Reading a nanobody against a Redoxin family protein

The target is a Redoxin family protein from Pseudomonadota, and the binder is a nanobody.

Target sequence: MKYLNLAAITLAATFAAHTASADELAGWKDNTPQSLQSLKAPVRIVNLWATWCGPCRKEMPAMSKWYKAQKKGSVDMVGIALDTSDNIGNFLKQTPVSYPIWRYTGANSRNFMKSYGNNIGVLPFTVVEAPKCGYRQTITGEANEKSLTEAVKLAHSKCR

Starting nanobody, the first parent sequence: DVQLVESGGGLVHPGGSLRLSCAASGRTSSTDKFGWFRQAPGKDREFVAAINRSGGKTYYADSVQGRFTISRDNDKNSVYLQMNSLKPEDTAVYYCAALVILRRSGGLGAAFYWGRGTQVTVSS

Predicted starting complex, target first:
């Protein structure tokens, strides 16, 4: 019973994401349509953030440094901003990051966040998944090198 | 636990003015910022203005800079949005928001608490 509950929590988090990732993502600057399917690595990281989110701004330099240190092809990462292109641009001029920045372009960011299991809408919210293996884990609040490394390692292990 | 109640919406002609009020109650001392967002039909909520807890720093979306003024009365736990030179594109439901810093399993996070909204319509 308790073992099924732990496994069920993990599995329940993985299935909602695929329906939420469709069609309402664009490059932050040029508005070119984007799709999570373009991320080909076996593990991907989706980081939900906004420029008004202090904890988001605090974690991003460390996440950028962490991502640059990863082996090519082992993990893809994207930051999806719940914000306007102008706000994103102003922030990135001061705090550039090494991973792609997209923005959510749809009409219901609250439902978009809920589809990842973020029911309260707390940012930052980091989703680490192995999509071909149906595995997903979430980190609510600031992530760091240790939590990202552990989550990615676990995601790789679930896809062997 | 922050409750927010907006008032002061209505119908106004282009070029007119409105003043929105937001009464905050509950645990307002944990709030980092208060702000206003708006939502037009078929669009997501968009940022309008914010003010920090002390009232010393204000933030505005480019689309409202110079026309809107956010202010706060700490004694009344109230936040105000003075909207001048209103345009038809300002038509929306305006939501008061409180940005709260929370401890979560990964670390600190931020989330909004929302009011129910007040309608602003700018039309001839």
């Amino acid at each position: 019973m308790k073992y099924l509950n732990l496994a069920a929590i993990t599995l329940a988090a993985t299935f909602a994401a695929h329906t939420a990732s469709a069609d309402e993502l664009a490059g932050w600057k040029d508005n070119t349509p984007q799709s999570l399917q373009s991320l080909k690595a076996p593990v991907r990281i989706v980081n939900l953030w906004a420029t008004w989110c202090g904890p988001c701004r605090k974690e991003m330099p460390a996440m950028s440094k962490w991502y640059k240190a990863q082996k090519k092809g082992s993990v893809d990462m994207v930051g999806i901003a719940l914000d306007t292109s102008d706000n994103i641009g102003n922030f990135l001029k001061q705090t550039p990051v090494s991973y792609p920045i997209w923005r959510y372009t749809g009409a219901n960011s609250r439902n978009f966040m809920k589809s990842y299991g973020n029911n309260i809408g707390v940012l930052p919210f980091t989703v680490v998944e192995a999509p071909k293996c149906g595995y997903r884990q979430t980190i609510t609040g600031e992530a760091n090198e240790k939590s990202l490394t552990e989550a990615v390692k676990l995601a790789h292990s679930k896809c062997r | 636990d922050v409750q927010l109640v907006e008032s002061g919406g209505g119908l106004v002609h282009p070029g007119g003015s409105l003043r929105l009020s937001c009464a905050a109650s509950g645990r307002t001392s944990s709030t980092d910022k208060f702000g206003w967002f708006r939502q037009a039909p078929g669009k997501d909520r968009e940022f309008v203005a914010a003010i920090n807890r002390s009232g010393g720093k204000t933030y505005y979306a480019d689309s409202v800079q110079g026309r809107f003024t956010i202010s706060r009365d700490n004694d009344k736990n109230s936040v105000y949005l003075q909207m001048n030179s209103l345009k038809p594109e300002d038509t929306a439901v305006y939501y008061c928001a409180a940005l709260v810093i929370l401890r979560r399993s990964g670390g600190l996070g931020a989330a909004f608490y929302w009011g129910r909204g007040t309608q602003v319509t700018v039309s001839s």

Structures and verdicts alike are computed, each verdict being a prediction drawn from a modelled interface, and nothing here has been measured.

1. Two mutations in the binder's CDR3 loop open the first round: R104F and F112W. In the parent sequence, Arg104 lies against the target's Thr140, and Phe112 lies against the target's Trp52. What happens when a charged side chain becomes aromatic and one aromatic becomes a larger one? The pair is favored by the calculation, and both mutations are carried forward. Phe104 now touches the target's Val122 as well as Thr140, while Trp112 stays on Trp52. A likely reason is that an uncharged ring suits Val122 better than arginine does.

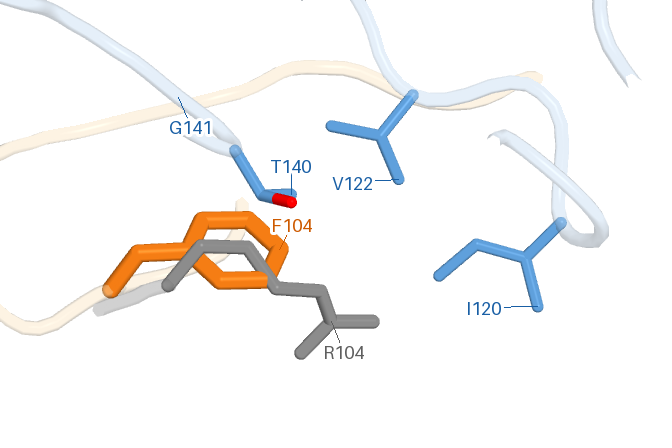
Close-up of R104F, with the old side chain in gray, the new one in orange and the target's Ile120, Val122, Thr140 and Gly141 in blue. Each close-up shows one of several predicted models, with close polar atoms joined by dashes; the description keeps to bonds found in a majority of the models.

2. Next come F104D and G109A, also in CDR3. Phe104 covers the target's Val122 and Thr140; Gly109 sits close to Val122, Leu123 and their neighbors, with only faint contact. Can a small acid stand in for the ring while glycine gains a methyl group? The calculation strongly disfavors the pair, and the parent sequence stays. No reliable pose emerges, so the new contacts are unknown. Aspartate's charge is probably a poor match for Val122, though the two mutations are not separated.

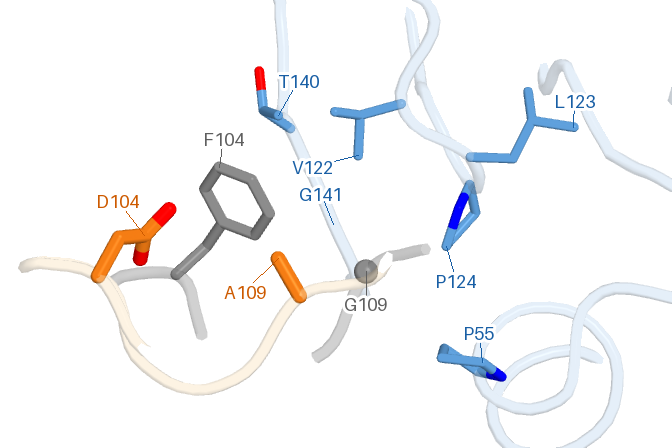
Close-up of F104D and G109A laid onto the earlier design's pose, with the target's Pro55, Val122, Leu123, Pro124, Thr140 and Gly141.

3. This round tries I101L with G109S. Ile101 rests on the target's Pro55, and Gly109 is still only near its neighbors. Does a reshaped side chain of similar size matter, and does glycine tolerate a hydroxyl group? Together they are predicted to bind far worse, so neither is kept. Yet Leu101 still touches Pro55, and Ser109 gains contact with Val122. The binder's Leu108 now rests on the target's Glu142 but loses one of its two backbone hydrogen bonds to it. These modest changes do not explain so large a drop.

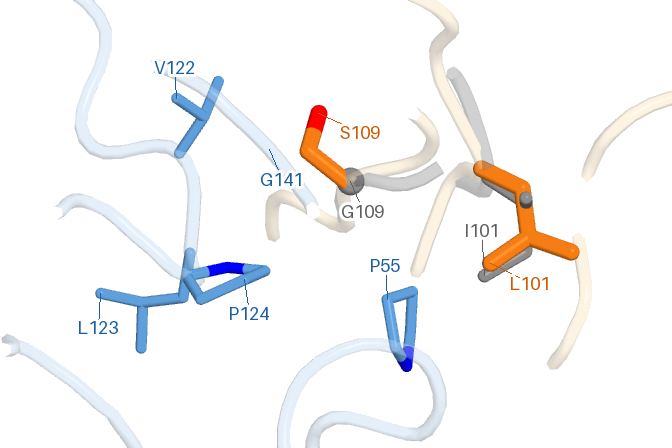
Close-up of I101L and G109S, with the target's Pro55, Val122, Leu123, Pro124 and Gly141.

4. F104D returns, now beside G109D. The parent residues are the same Phe104, on the target's Val122 and Thr140, and Gly109, with its faint contacts. What do two new negative charges do here? The pair is predicted to bind far worse, and the parent sequence is unchanged. Again the model settles on no dependable pose. Charge placed near nonpolar Val122 is a plausible cause, but the round cannot say which aspartate matters more.

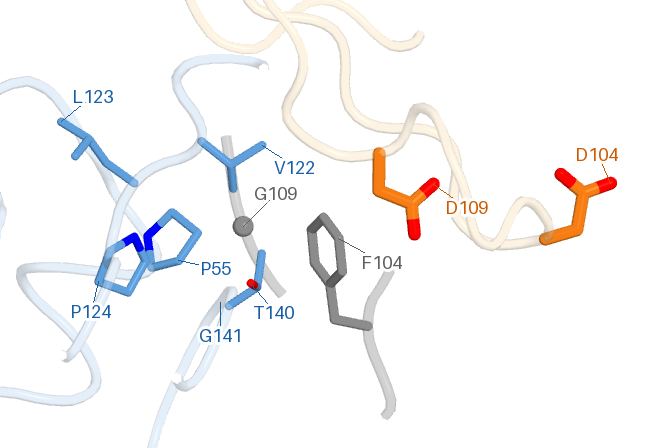
Close-up of F104D and G109D laid onto the earlier design's pose, with the target's Pro55, Val122, Leu123, Pro124, Thr140 and Gly141.

5. Now two prolines enter CDR3: L108P and A111P. Leu108 touches the target's Pro55 and makes two backbone hydrogen bonds to Glu142; Ala111 touches Val122. Will the loop accept two rigid residues? The calculation disfavors them by a wide margin, and they are dropped. The variant's pose is too uncertain to read. Since proline often disrupts backbone hydrogen bonding, the links at 108 may be what suffers.

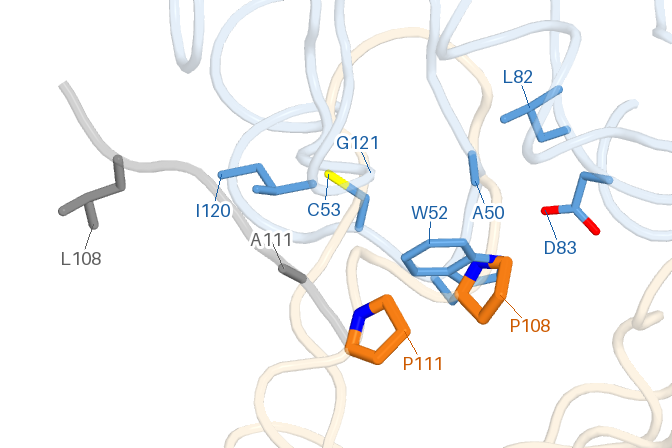
Close-up of L108P and A111P laid onto the earlier design's pose, with the target's Ala50, Trp52, Cys53, Leu82, Asp83, Ile120 and Gly121.

6. Four mutations arrive together: S54I in CDR2, and L108N, A110I and W112F in CDR3. Ser54 has no lasting target contact. Leu108 holds Pro55 and Glu142 as before, Ala110 shares a backbone hydrogen bond with the target's Leu123, and Trp112 lies on Trp52. Is this a gain or a loss? The set is predicted to bind better, and all four become part of the parent sequence. Asn108 keeps every contact leucine had, Phe112 stays on Trp52, and Ile110 adds Pro55 while keeping its hydrogen bond. The binder's Phe37 and Phe47 also reach Trp52, and Asp44 reaches Ser109, though Ala111 loses its packing against Val122. The larger nonpolar side chain at 110 may help, but no single mutation can be credited.

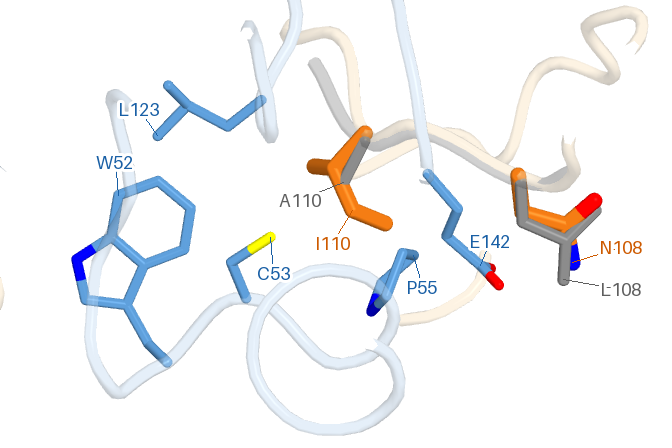
Close-up of L108N and A110I, with the target's Trp52, Cys53, Pro55, Leu123 and Glu142.

7. Here the CDR3 mutations are L99S, G107K, N108E and A111R. Leu99 lies on the target's Trp52, Gly107 only grazes Glu142, Asn108 holds Pro55 and Glu142, and Ala111 just brushes Val122. Would more polar and charged groups pay off? The set is predicted to bind worse and is not adopted. Ser99 loses Trp52, Lys107 makes only slight contacts, and Arg111 moves onto Ile120. Glu108 forms a salt bridge with the target's Lys58, but it also sits close to Glu142, and that like charge may offset the gain.

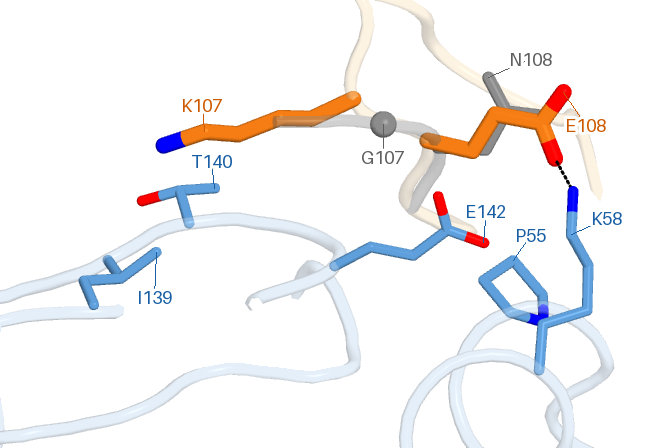
Close-up of G107K and N108E, with the target's Pro55, Lys58, Ile139, Thr140 and Glu142.

8. G107H, N108Y, G109S and F112H are tried next. Gly107 and Gly109 touch the target only lightly, Asn108 holds Pro55 and Glu142, and Phe112 covers Trp52. Can bulkier or more polar side chains take over this stretch of CDR3? The verdict is far worse predicted binding, and the parent sequence remains. No trustworthy pose shows where the new side chains go. Histidine is more polar than phenylalanine, which may suit Trp52 less well, but four changes at once hide the cause.

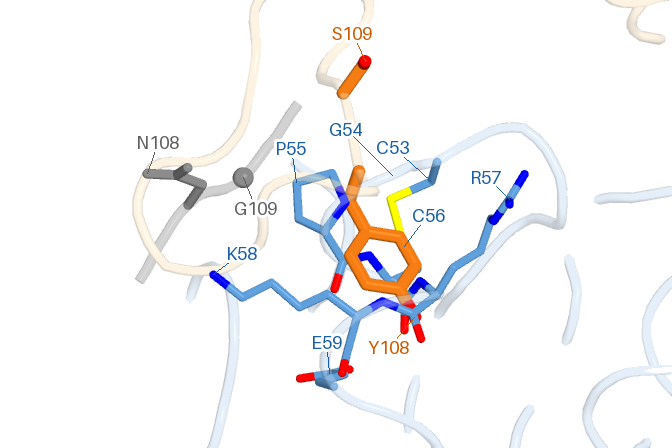
Close-up of N108Y and G109S laid onto the earlier design's pose, with the target's Cys53, Gly54, Pro55, Cys56, Arg57, Lys58 and Glu59.

9. The next pair is F104Y and N108R. Phe104 touches the target's Val122, Thr140 and Gly141; Asn108 touches Pro55 and has two backbone hydrogen bonds to Glu142. How much do a hydroxyl on the ring and a long charged side chain change? Hardly anything: the calculation neither favors nor disfavors the pair, and the parent sequence is kept. Tyr104 holds Val122 and Thr140 but not Gly141. Arg108 keeps Pro55 and one of the two hydrogen bonds. Tyrosine probably serves because it is still aromatic.

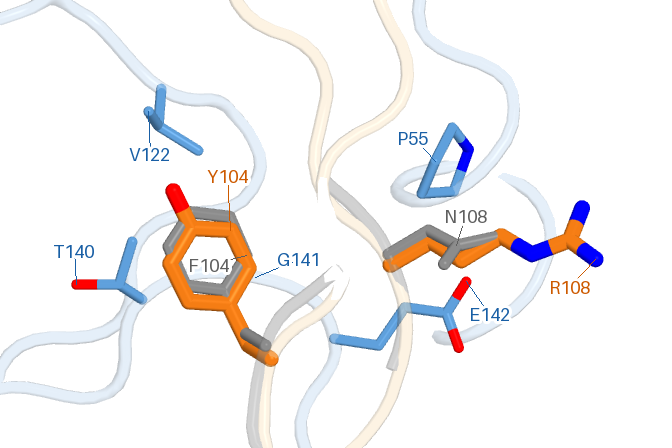
Close-up of F104Y and N108R, with the target's Pro55, Val122, Thr140, Gly141 and Glu142.

10. F104W, G106D, I110G and F112I make up this round. Phe104 is on Val122, Thr140 and Gly141; Gly106 lies near Glu142 and Asn144; Ile110 touches Pro55 and bonds through its backbone to Leu123; Phe112 lies on Trp52. What survives such a reshuffle? Many contacts do, yet the set is strongly disfavored by the calculation and goes no further. Trp104 keeps all three partners, Ile112 still meets Trp52, and the binder's Ile101 gains Pro55. Gly110 keeps its hydrogen bond but loses Pro55, perhaps because glycine has no side chain to offer.

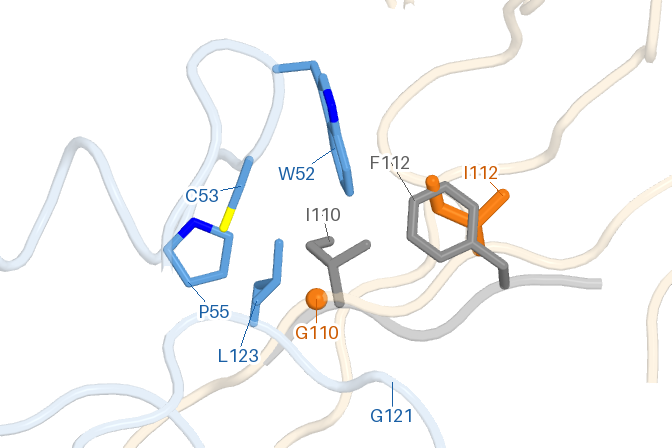
Close-up of I110G and F112I, with the target's Trp52, Cys53, Pro55, Gly121 and Leu123.

11. Two positions change here, L99G and I110Y. Leu99 packs against the target's Trp52, and Ile110 has Pro55 and its backbone hydrogen bond to Leu123. Is a large ring welcome at 110 when 99 loses its side chain? The pair is predicted to bind far worse, and both are left behind. The modelled pose is not firm enough to interpret. Tyrosine may simply be too big for position 110, though L99G could share the blame.

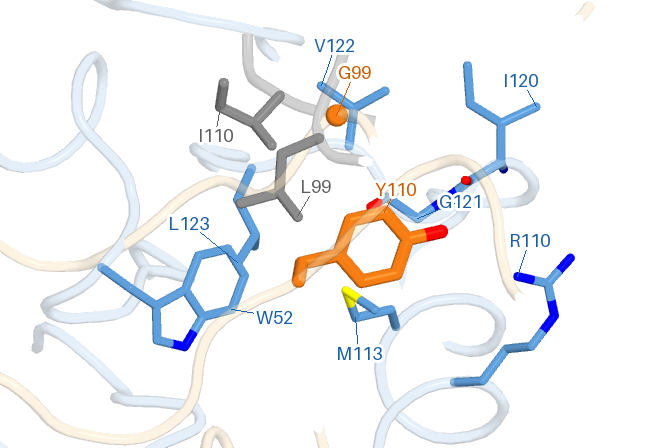
Close-up of L99G and I110Y laid onto the earlier design's pose, with the target's Trp52, Arg110, Met113, Ile120, Gly121, Val122 and Leu123.

12. G106Y, N108Q, G109E and F112H follow. The two glycines have only light target contact, Asn108 holds Pro55 and Glu142, and Phe112 sits on Trp52. Do big side chains at the glycine positions find new partners? The calculation says far worse, and the parent sequence stands. With no confident placement, any new partners cannot be named. Large groups where glycine had none may crowd the loop, but that is only one possibility among four mutations.

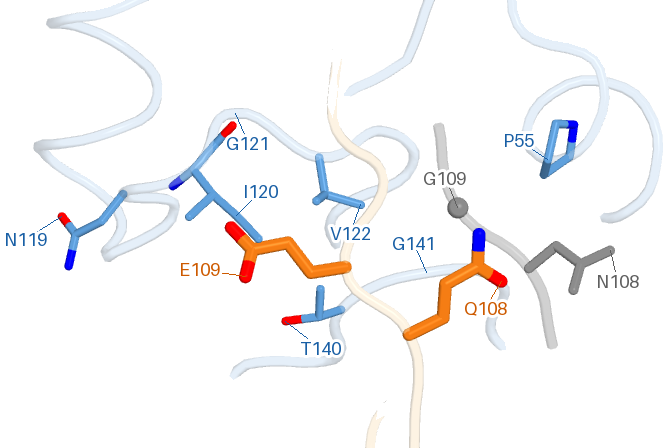
Close-up of N108Q and G109E laid onto the earlier design's pose, with the target's Pro55, Asn119, Ile120, Gly121, Val122, Thr140 and Gly141.

13. L99E is paired with I110L. Leu99 lies on the target's Trp52, while Ile110 touches Pro55 and keeps its backbone hydrogen bond to Leu123. Which counts for more, a lost contact at 99 or a new shape at 110? Taken together, the mutations are predicted to bind better, and both join the parent sequence. Glu99 has no steady partner. Leu110 now covers Trp52, Cys53 and Pro55 and retains its hydrogen bond; the binder's Asp44 gains the target's Tyr104, and Ile101 gains Pro55. Leucine's broader nonpolar contact may outweigh what is lost at 99.

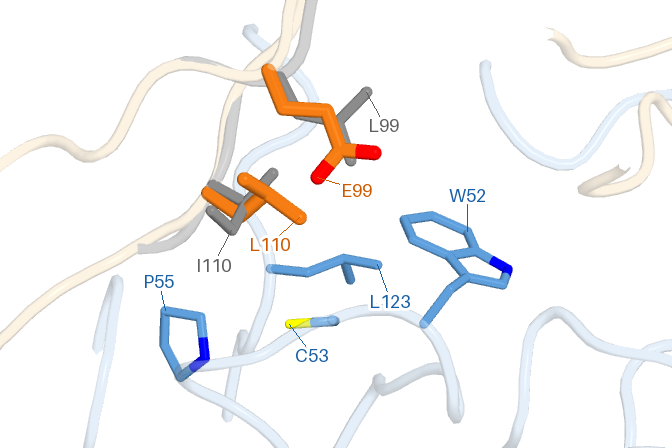
Close-up of L99E and I110L, with the target's Trp52, Cys53, Pro55 and Leu123.

14. This time the mutations are F104Q and G109S. Phe104 covers Val122 and Thr140, and Gly109 has its usual faint contacts. Can a polar, uncharged side chain replace the ring? The pair is predicted to bind worse, so the parent sequence holds. Gln104 only skims Thr140, although Ser109 touches Val122. The binder's Asp44 loses the target's Tyr104, and Asn108 loses one backbone hydrogen bond to Glu142. Glutamine's polarity probably suits Val122 poorly.

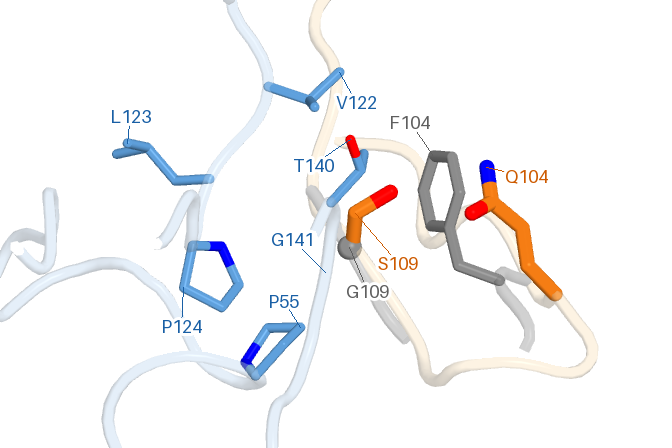
Close-up of F104Q and G109S, with the target's Pro55, Val122, Leu123, Pro124, Thr140 and Gly141.

15. I101F and F112L move an aromatic ring from one end of CDR3 toward the other. Ile101 touches the target's Pro55, and Phe112 touches Trp52. Does it matter which position carries the ring? This arrangement is heavily disfavored by the calculation and is not kept. The model offers no pose worth reading. Leucine cannot give Trp52 an aromatic partner, which may contribute, but the larger Phe101 may be at fault too.

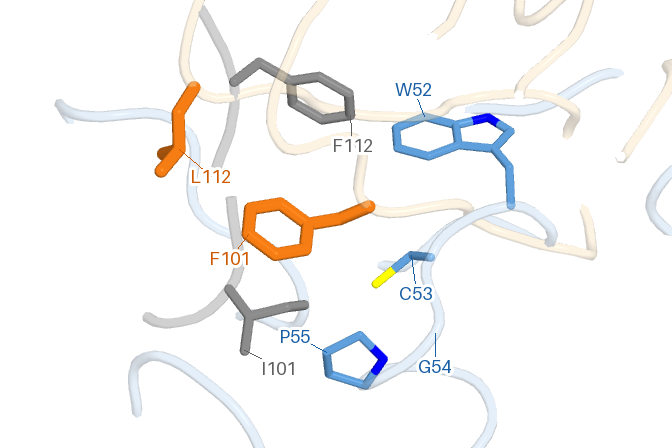
Close-up of I101F and F112L laid onto the earlier design's pose, with the target's Trp52, Cys53, Gly54 and Pro55.

16. F104Y comes back, now with L110F. Phe104 lies on Val122 and Thr140; Leu110 covers Trp52, Cys53 and Pro55 and bonds through its backbone to Leu123. Are two slightly larger side chains an improvement? Their contacts grow, with Tyr104 adding the target's Gly141 and Phe110 adding packing on Leu123. Even so, the pair is predicted to bind far worse, and the parent sequence is retained. The contacts do not account for this.

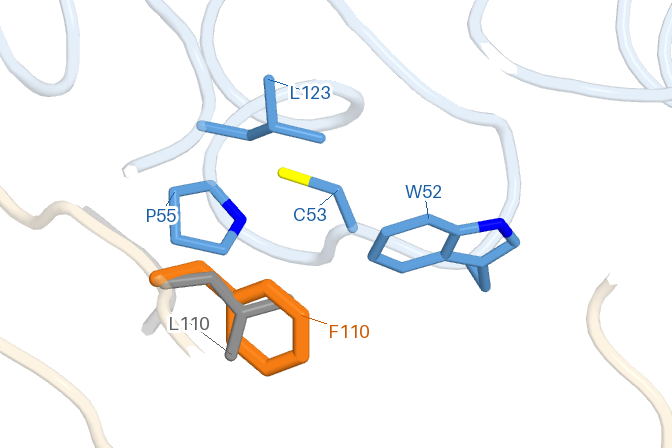
Close-up of L110F, with the target's Trp52, Cys53, Pro55 and Leu123.

17. Last are F104E and A111D. Phe104 has the same two partners, Val122 and Thr140, and Ala111 only brushes Val122. What do two acids do on this side of the loop? They are predicted to bind far worse, and neither is adopted. No clear pose is available. Negative charge near nonpolar Val122 is again the likeliest objection, with the two effects unseparated.

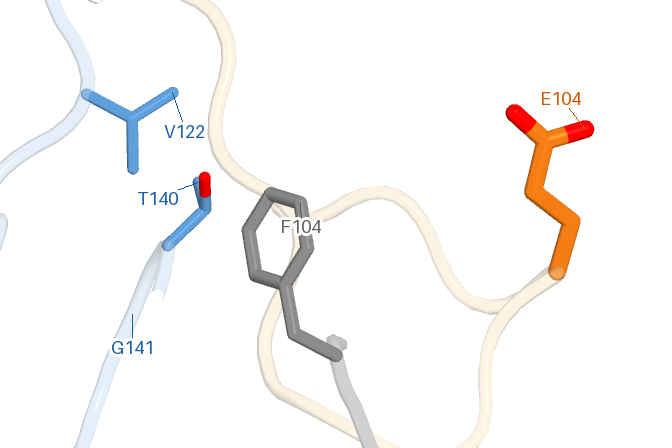
Close-up of F104E laid onto the earlier design's pose, with the target's Val122, Thr140 and Gly141.

The overall best is therefore the parent sequence that leaves round 13. It differs from the start by S54I, L99E, R104F, L108N and A110L, and is predicted to bind far better than the starting nanobody.

Final nanobody: DVQLVESGGGLVHPGGSLRLSCAASGRTSSTDKFGWFRQAPGKDREFVAAINRIGGKTYYADSVQGRFTISRDNDKNSVYLQMNSLKPEDTAVYYCAAEVILRFSGGNGLAFYWGRGTQVTVSS

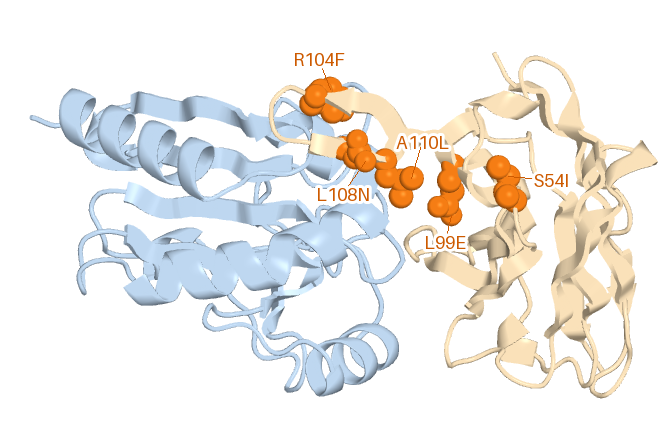
The whole final complex, with the target in pale blue, the binder in pale orange and the side chains that differ from the start as orange spheres.

What does this target want from a binder? The predictions favor a mostly nonpolar CDR3. Position 104 needs an aromatic side chain for the target's Val122 and Thr140: phenylalanine serves, tyrosine looks equal in one pairing, and acids or glutamine appear only in losing sets. Position 110 seems to want a mid-sized nonpolar side chain, with leucine the best found; glycine, tyrosine and phenylalanine all sit in sets that fare far worse. Position 112 favors phenylalanine or tryptophan against Trp52, while histidine, isoleucine and leucine occur only in losing combinations.

Position 108 works largely through its backbone bonds to Glu142, so asparagine suffices and proline is best avoided. Ile101, on Pro55, is worth keeping, as is the small Ala111. Glycine is the safer choice at 106, 107 and 109, since every set that replaces one of them loses. Position 99 can apparently give up its contact with Trp52 when 110 is leucine. In the framework, Asp44 hydrogen-bonds to the target's Ser109, Asp62 to Asn90, and Phe37 and Phe47 support the packing on Trp52; none of these four was varied. Most mutations were tried in company, so these are leanings for the next design, not rules.